# Mutating a minibinder against a Schistocerca bile salt-activated lipase-like protein

The starting design was a 64-residue minibinder with four strands, set against a bile salt-activated lipase-like protein from Schistocerca. Every structure and binding outcome described here was computed, and none was measured.

Target sequence, possibly a single domain: MLTEKGVADMKENFTALIGSQLPLPTEEQRTRAAEQLEQFYFGDEGYSTDDMQAVVDLLSDLYFIQPADSFARDVANSSNIPVHFYYFSYNGTGSIEYGMMHAGETSYLFPKRILGPDTDPNSNDGKVASQLTTLWTNFPKYGDPAPSGSPVVWEKLTANASNYLDMKLEFVTRHDFLKERMDFWREILSS

Starting binder sequence: MKKKKAKIIIVPSSFFGSDDGVFILINADIDEIDFSPLPSYEVIDIDSDGEDIDIEEYDSDDEQ

Structure prediction before any mutation:
């Protein structure tokens, strides 16, 4: 997709290539949705790698972010189960190992470097590690990662609002995760 | 009846391999959750039986 051949193939066949990935029942719906996606991310000129952020956003939304947001809302709606959602983007010093980067043995379910005994508790890594440890310890014990008295308010995600905790150096309560892009996806997939 | 187990569902947030991620915390049994909308994910299953916390990880390949 980012190679010269991949760019040429996508530019030539955007509607067919992207449309085939969409969870819509008919080819006409998939084609129309793909046309709307091209317009939304790239504008009138259509698919291009001149703005790589648009390519990254499209592919990230298509394969990961939009399915995750939709999944979380569906669980909140259909199951009446409390759902908490966080986005982790802290850029610490050194390597950070997460479950999603981990394969096989499974013993690396957290950022091991941040949570290790050598992490300076007064460093940025140490502050993030302390907050993460608290949330991950609270959740299984109380069914709520931020119960009453917690230093942060973490609102539940609902069928109508993607409330989330934005986790960088500071953990910030936010509302409507990626609202413009997610609203657009919900609209085109509702056709 | 049966105590529901804490789940943390991990979904990558970037197609090109960033360290960023979306994390979804749900307290439910695995069979109450429809994962079919997610093309790729990992599940951290956290058991809070008593004072102990046991962590088990499995991914979308293990669900299929």
């Amino acid at each position: 997709m980012l190679t010269e051949k991949g760019v040429a193939d996508m530019k030539e066949n955007f509607t067919a290539l992207i449309g085939s990935q969409l969870p819509l029942p008919t080819e006409e719906q998939r084609t129309r949705a793909a046309e709307q996606l091209e317009q939304f991310y790239f504008g009138d000129e259509g698919y291009s790698t001149d703005d790589m952020q648009a390519v990254v956003d499209l592919l990230s939304d298509l394969y990961f972010i939009q399915p995750a947001d939709s999944f979380a809302r569906d669980v909140a709606n259909s199951s009446n189960i409390p759902v908490h959602f966080y986005y982790f983007s802290y850029n610490g010093t050194g390597s950070i190992e997460y479950g999603m980067m981990h394969a096989g043995e499974t013993s690396y379910l957290f950022p091991k470097r941040i949570l290790g005994p050598d992490t300076d508790p007064n460093s940025n890594d140490g502050k993030v590690a302390s907050q993460l440890t608290t949330l991950w310890t609270n959740f299984p014990k109380y069914g709520d990662p931020a119960p009453s008295g917690s230093p942060v308010v973490w609102e539940k995600l609902t069928a109508n609002a993607s409330n989330y905790l934005d986790m960088k150096l500071e953990f910030v309560t936010r509302h409507d995760f990626l609202k413009e892009r997610m609203d657009f996806w919900r609209e085109i997939l509702s056709s | 009846m049966k105590k529901k187990k804490a789940k943390i569902i991990i979904v990558p947030s970037s197609f090109f391999g960033s360290d960023d991620g979306v994390f979804i915390l749900i307290n439910a049994d695995i069979d109450e959750i429809d994962f079919s909308p997610l093309p790729s994910y990992e599940v951290i299953d956290i058991d809070s039986d008593g004072e102990d916390i046991d962590i088990e990880e499995y991914d979308s390949d293990d669900e299929q």

The binder's second strand and the loop before it ran alongside a target strand, with binder Gly21, Phe23 and Leu25 making backbone hydrogen bonds to target Phe88, Tyr86 and His84, respectively. Binder Val22, Ile24 and Ile26 met hydrophobic target side chains, while binder Phe15 and Phe16 reached from a loop to a target helix.

Each mutant was built on the parent sequence, meaning the best binder so far.

## Phenylalanine 15 to tryptophan, phenylalanine 16 to glutamine, leucine 25 to lysine

These mutations were predicted to diminish binding sharply. The mutant could not be placed reliably, so its contacts were unknown. Binder Leu25 had nestled among target Tyr86, Phe139 and Trp154, where burying a charge would probably be costly, though altering the helix-facing phenylalanines may also have hurt.

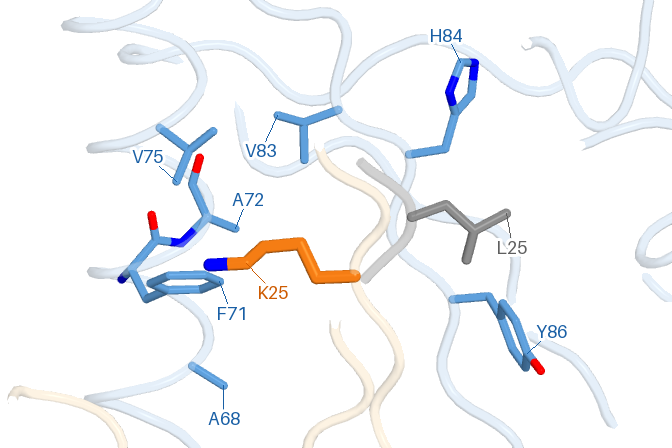
Leucine 25 to lysine, laid onto the parent's pose near target Val83, His84 and Tyr86, with the old side chain gray, the new one orange and target residues blue. Only one of the repeated predictions is pictured each time, with dashes for its possible hydrogen bonds; some don't hold up in repeat predictions, and the text doesn't count them.

## Serine 14 to aspartate, valine 22 to isoleucine, phenylalanine 23 to glutamine

Predicted binding diminished. Binder Ile22 newly reached target Ile65 and Ala68, while position 14 stayed peripheral. Binder Gln23 added a hydrogen bond to target Tyr86 but lost Phe88, and the binder shifted. The new bond may not have repaid the cost of taking a polar amide out of water.

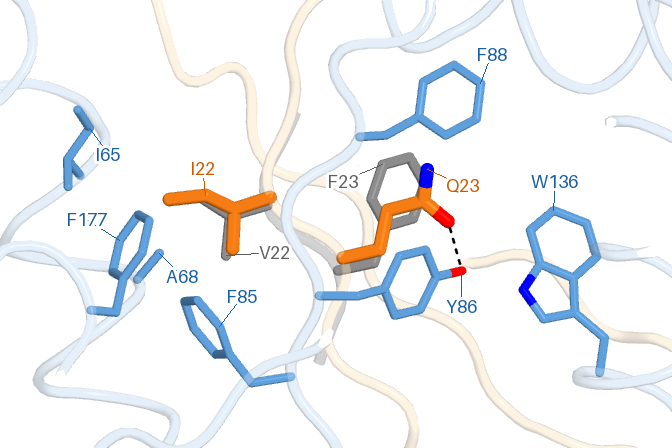
Phenylalanine 23 to glutamine and valine 22 to isoleucine, with target Ile65, Tyr86 and Phe88.

## Isoleucine 10 to phenylalanine, aspartate 20 to glycine, isoleucine 53 to glutamate

This combination was predicted to diminish binding. Glycine at loop position 20 gave up the hydrogen bond and packing with target Tyr87, and glutamate in the fourth strand lost isoleucine's contacts with target Thr137 and Pro140. Either loss could have mattered. Position 10 had no lasting contact before or after.

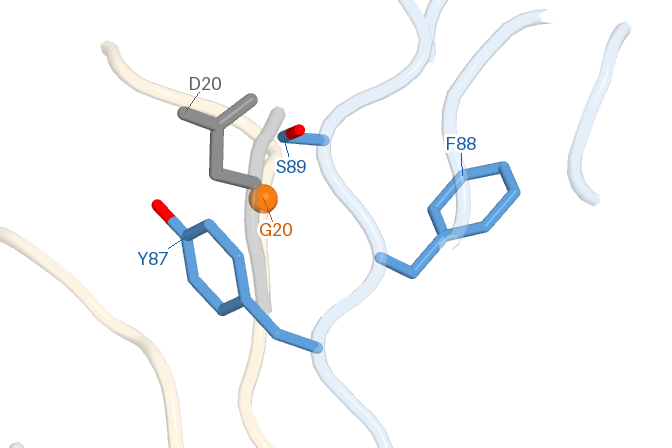
Aspartate 20 to glycine beside target Tyr87, Phe88 and Ser89.

## Phenylalanine 15 to leucine, aspartate 34 to serine, isoleucine 55 to leucine

The result was diminished binding in the prediction. Binder Phe15 had spanned target Leu59, Tyr63 and Phe64, with a backbone hydrogen bond to Ser60. The smaller leucine kept only the aromatic partners. Binder Ser34 remained marginal, and gains elsewhere, including binder Leu55 against target Phe110, apparently did not compensate.

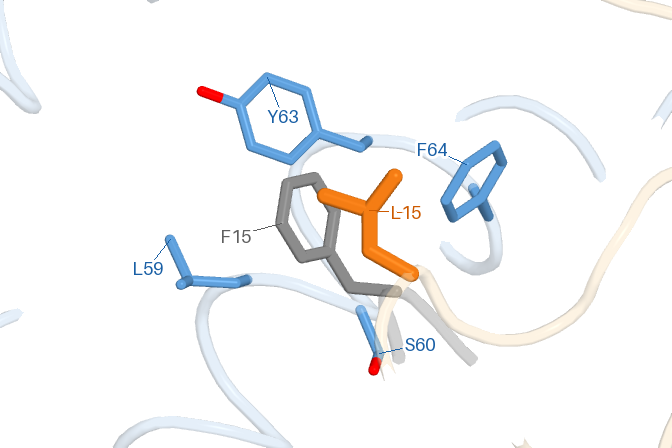
Phenylalanine 15 to leucine against target Leu59, Ser60, Tyr63 and Phe64.

## Glycine 21 to aspartate, leucine 25 to asparagine, serine 40 to tyrosine

Together, these were predicted to diminish binding. Binder Asp21 and Asn25 preserved their backbone hydrogen bonds, and binder Tyr40 found no stable partner. Asparagine, however, lost leucine's contacts with target Tyr86, Pro145 and Trp154, suggesting that this pocket preferred a hydrophobic occupant.

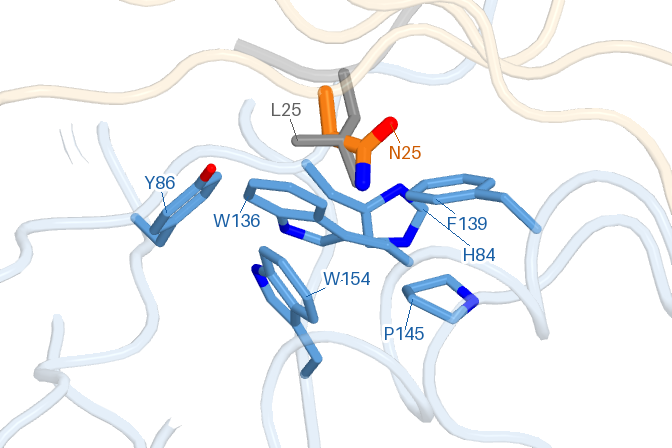
Leucine 25 to asparagine among target His84, Phe139, Pro145 and Trp154.

## Valine 22 to isoleucine, phenylalanine 23 to methionine, glutamate 57 to arginine

Modelled binding diminished in this mutant. Binder Ile22 again extended its reach, Met23 exchanged target Phe88 for Phe110, Trp136 and Met167, and binder Arg57 stayed off the interface. Meanwhile the binder moved, losing packing against target Tyr87, His84 and Val75. Accommodating methionine may have cost its neighbors more than it contributed.

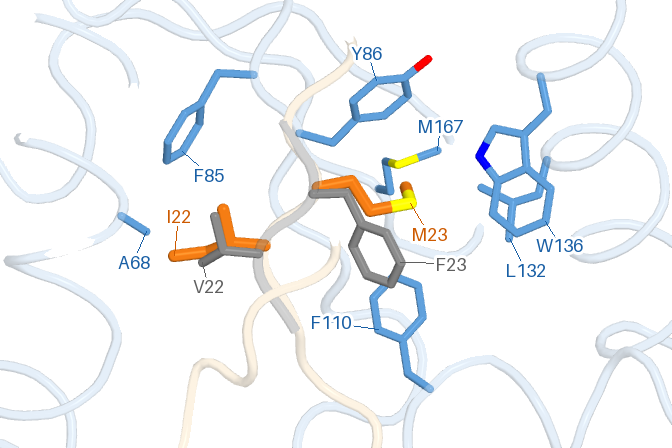
Phenylalanine 23 to methionine and valine 22 to isoleucine, with target Phe85, Tyr86, Trp136 and Met167.

## Glycine 21 to proline, valine 22 to isoleucine, phenylalanine 23 to glycine

This set was predicted to boost binding, and the mutant became the parent sequence. The binder settled differently but kept its strand pairing. Its Pro21 added packing against target Phe88 and Glu105, its Ile22 gained target Ile65 and Ala68, and its Gly23 retained only the backbone bond to target Tyr86.

Proline may have stiffened the approach to the strand while glycine relieved crowding. Isoleucine had also appeared in mutants predicted to be weaker, which pointed toward the other two mutations without separating them.

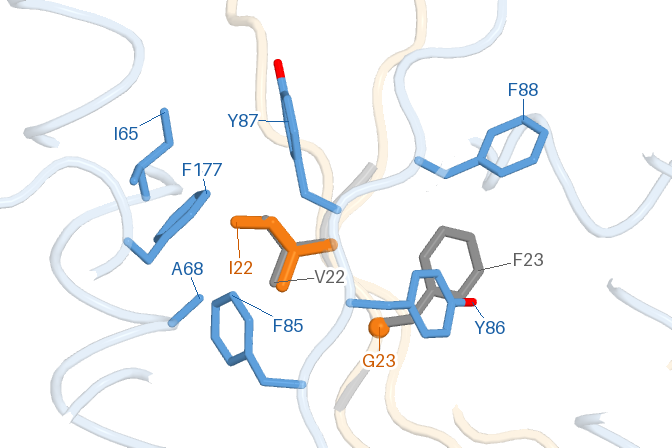
Valine 22 to isoleucine and phenylalanine 23 to glycine, with target Ile65, Ala68 and Tyr86.

## Isoleucine 10 to glutamate, glycine 23 to methionine

Predicted binding was greatly diminished. Binder Met23 lost the backbone hydrogen bond to target Tyr86, and binder Asp20 lost its bond to target Tyr87, as though added bulk had displaced the strand. Glutamate in the first strand also brought a charge against hydrophobic target Leu109 and Phe110, another possible penalty.

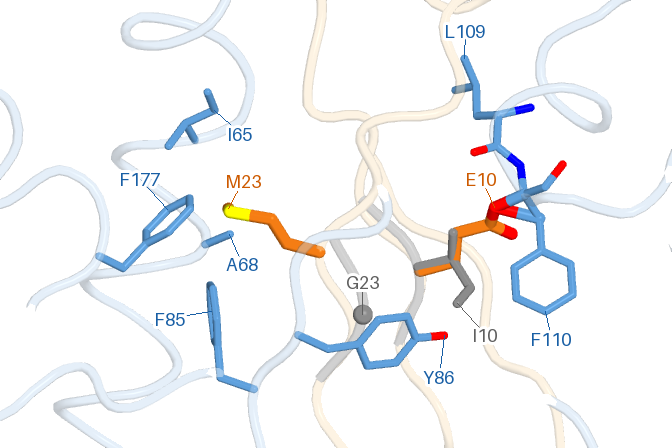
Glycine 23 to methionine and isoleucine 10 to glutamate, with target Tyr86, Leu109 and Phe110.

## Aspartate 19 to alanine, leucine 38 to phenylalanine, glutamate 56 to tryptophan

These substitutions were predicted to diminish binding. At loop position 38, phenylalanine kept target Pro67 and Phe71 and added Ala68. Binder Ile22 lost that same alanine, so the ring may have competed for space, and binder Phe15 lost target Phe64. Positions 19 and 56 had little or no contact either way.

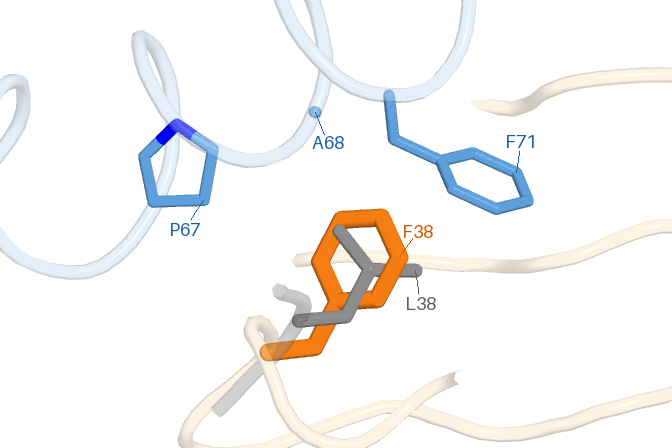
Leucine 38 to phenylalanine beside target Pro67, Ala68 and Phe71.

## Alanine 6 to tyrosine, aspartate 47 to glutamate, glutamate 57 to leucine

A predicted boost in binding made this mutant the parent sequence. In the first strand, tyrosine kept alanine's contacts with target Phe139 and Pro140 and extended to Gly143. The binder repositioned, bringing its Ile9 to target Phe71 and its Asn27 to target Pro82. Neither binder Glu47 nor Leu57 held a contact, so the broad tyrosine ring was a plausible, though unisolated, contributor.

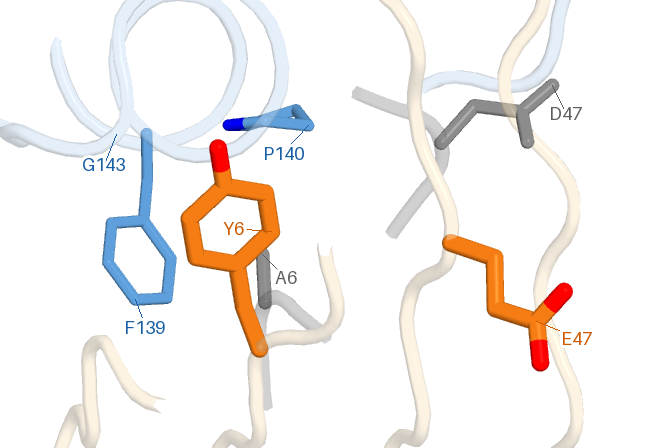
Alanine 6 to tyrosine and aspartate 47 to glutamate, with target Phe139, Pro140 and Gly143.

## Phenylalanine 15 to proline, glutamate 51 to lysine

Binding was predicted to stay about level, and the parent sequence was retained. Binder Pro15 lay against target Leu59, Ser60 and Phe64, but lost Tyr63 and the hydrogen bond to Ser60. Binder Lys51 newly met target Glu105, an opposite charge. Gains and losses may have cancelled.

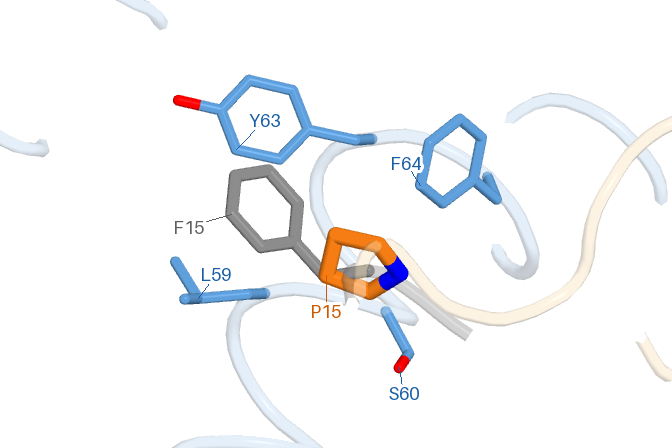
Phenylalanine 15 to proline near target Leu59, Ser60, Tyr63 and Phe64.

## Serine 14 to aspartate, proline 39 to leucine

This pair was predicted to boost binding, and both entered the parent sequence. Where proline had touched target Tyr63, the longer leucine also reached Phe64, plausibly covering more of that aromatic patch. Binder Asp14 only grazed the target, but its loop changed partners: binder Asp19 gained target Thr93 and Gly94, while binder Asp20 released target Tyr87. Either mutation could have contributed.

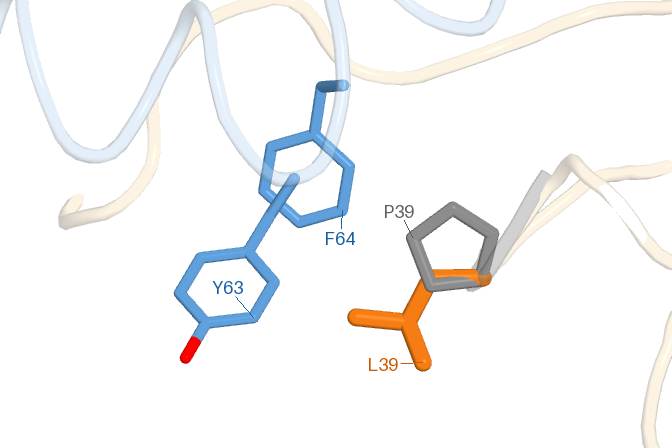
Proline 39 to leucine against target Tyr63 and Phe64.

## Lysine 7 to arginine, proline 37 to glycine, glutamate 51 to lysine

Here the computed binding diminished. Binder positions 7 and 37 still just brushed target Phe139 and Pro67, respectively, while position 51 lost its faint contact with target Glu105 and Thr106. These small differences did not explain the outcome.

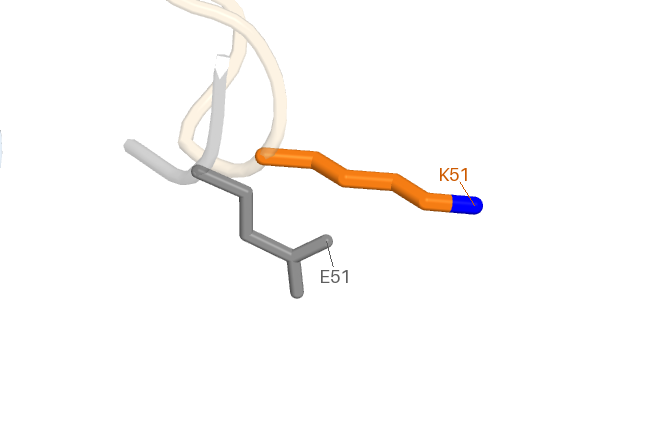
Glutamate 51 to lysine, with no target residue near enough to draw.

## Aspartate 14 to asparagine, proline 21 to glycine, glycine 23 to methionine

These mutations were predicted to diminish binding severely. Binder Gly21 kept its backbone bond but lost proline's packing against target Tyr87 and Phe88, and binder Asp19 left target Thr93 and Gly94. Binder Met23 gained packing with target Tyr86 and Trp136, while position 14 stayed marginal. A looser loop, a crowded strand or both could have been responsible.

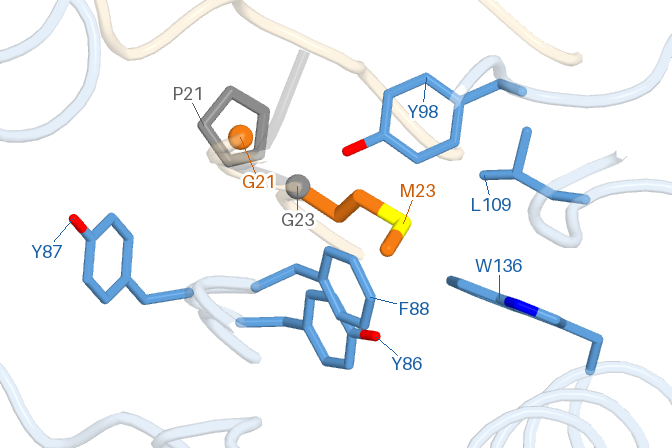
Glycine 23 to methionine and proline 21 to glycine, with target Tyr86, Tyr87, Phe88 and Trp136.

## Serine 13 to leucine, proline 21 to leucine, glycine 23 to phenylalanine

The prediction was for much diminished binding. Binder Leu13 added contacts with target Ser60 and Tyr87, and binder Phe23 lay against target Tyr86, Phe88 and Trp136. Yet leucine at position 21 did not reproduce proline's packing, suggesting that shape and rigidity mattered more there than hydrophobicity.

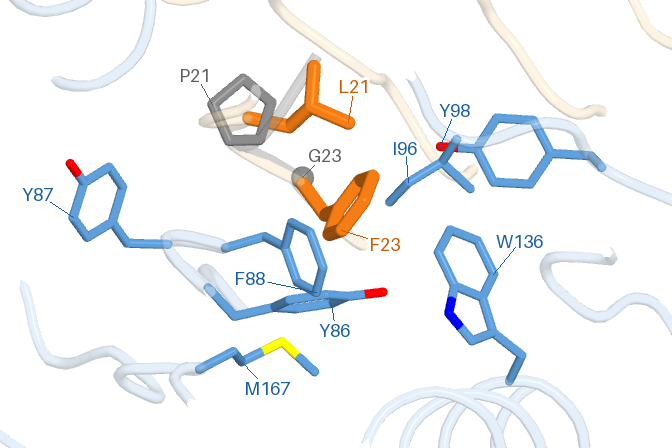
Glycine 23 to phenylalanine and proline 21 to leucine, with target Tyr86, Tyr87, Phe88 and Trp136.

## Aspartate 19 to phenylalanine, proline 21 to glycine, leucine 39 to serine

Binding was predicted to diminish steeply. In a shifted complex, binder Phe19 met target Phe64, abandoning aspartate's contacts with target Thr93 and Gly94 and its hydrogen bond to the Ser95 backbone. Binder Gly21 again lacked proline's packing, and the small, polar Ser39 lost target Tyr63 and Phe64. All three losses probably played a part.

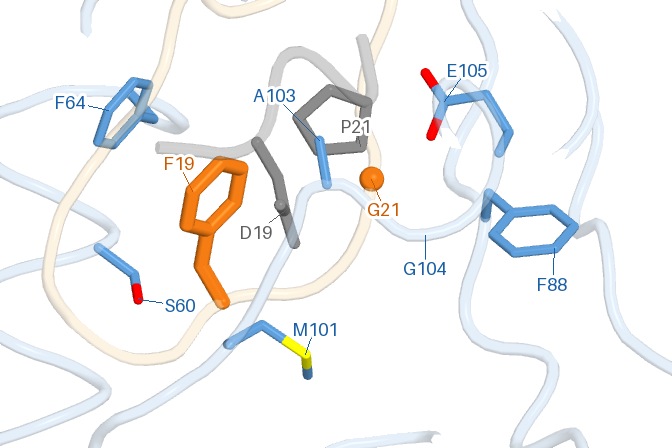
Aspartate 19 to phenylalanine and proline 21 to glycine near target Phe64, Phe88 and Glu105, with the parent laid onto the new pose.

## The final design and what the predictions favored

The best design was the mutant that introduced aspartate 14 and leucine 39. It also carried Tyr6, Pro21, Ile22, Gly23, Glu47 and Leu57 from earlier parent sequences. It was predicted to bind far better than the starting design, with a confidently modelled interface.

Final binder sequence: MKKKKYKIIIVPSDFFGSDDPIGILINADIDEIDFSPLLSYEVIDIESDGEDIDIELYDSDDEQ

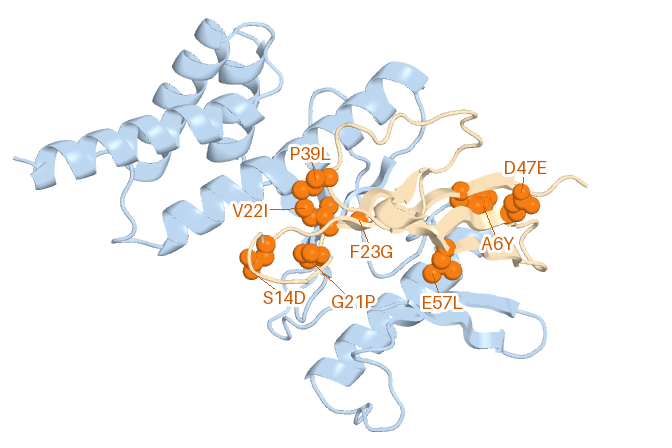
The final complex, with the target pale blue, the binder pale orange and side chains that differ from the start as orange spheres.

The predictions favored a binder that paired its backbone with target His84, Tyr86 and Phe88. The preferred combination there was a rigid Pro21, a branched hydrophobic Ile22 and a minimal Gly23. Further along, binder Ile24 covered target Ala68, Phe71 and Ala72, and binder Leu25 filled the pocket lined by target Phe139, Pro145 and Trp154.

Around that strand, the favored binder placed hydrophobic Phe15 and Leu39 against target Tyr63 and Phe64, aromatic Tyr6 beside target Phe139, and nonpolar Ile53 on target Pro140. Its Asp19 supplied a hydrogen bond to a target loop.

Because mutations always came in groups, individual preferences remained inferences. With that caution, the predictions argued against polar residues at binder position 25, replacing Pro21, restoring bulk at position 23 or enlarging Leu38. They also disfavored adding side-chain contacts at the expense of the central strand's fit.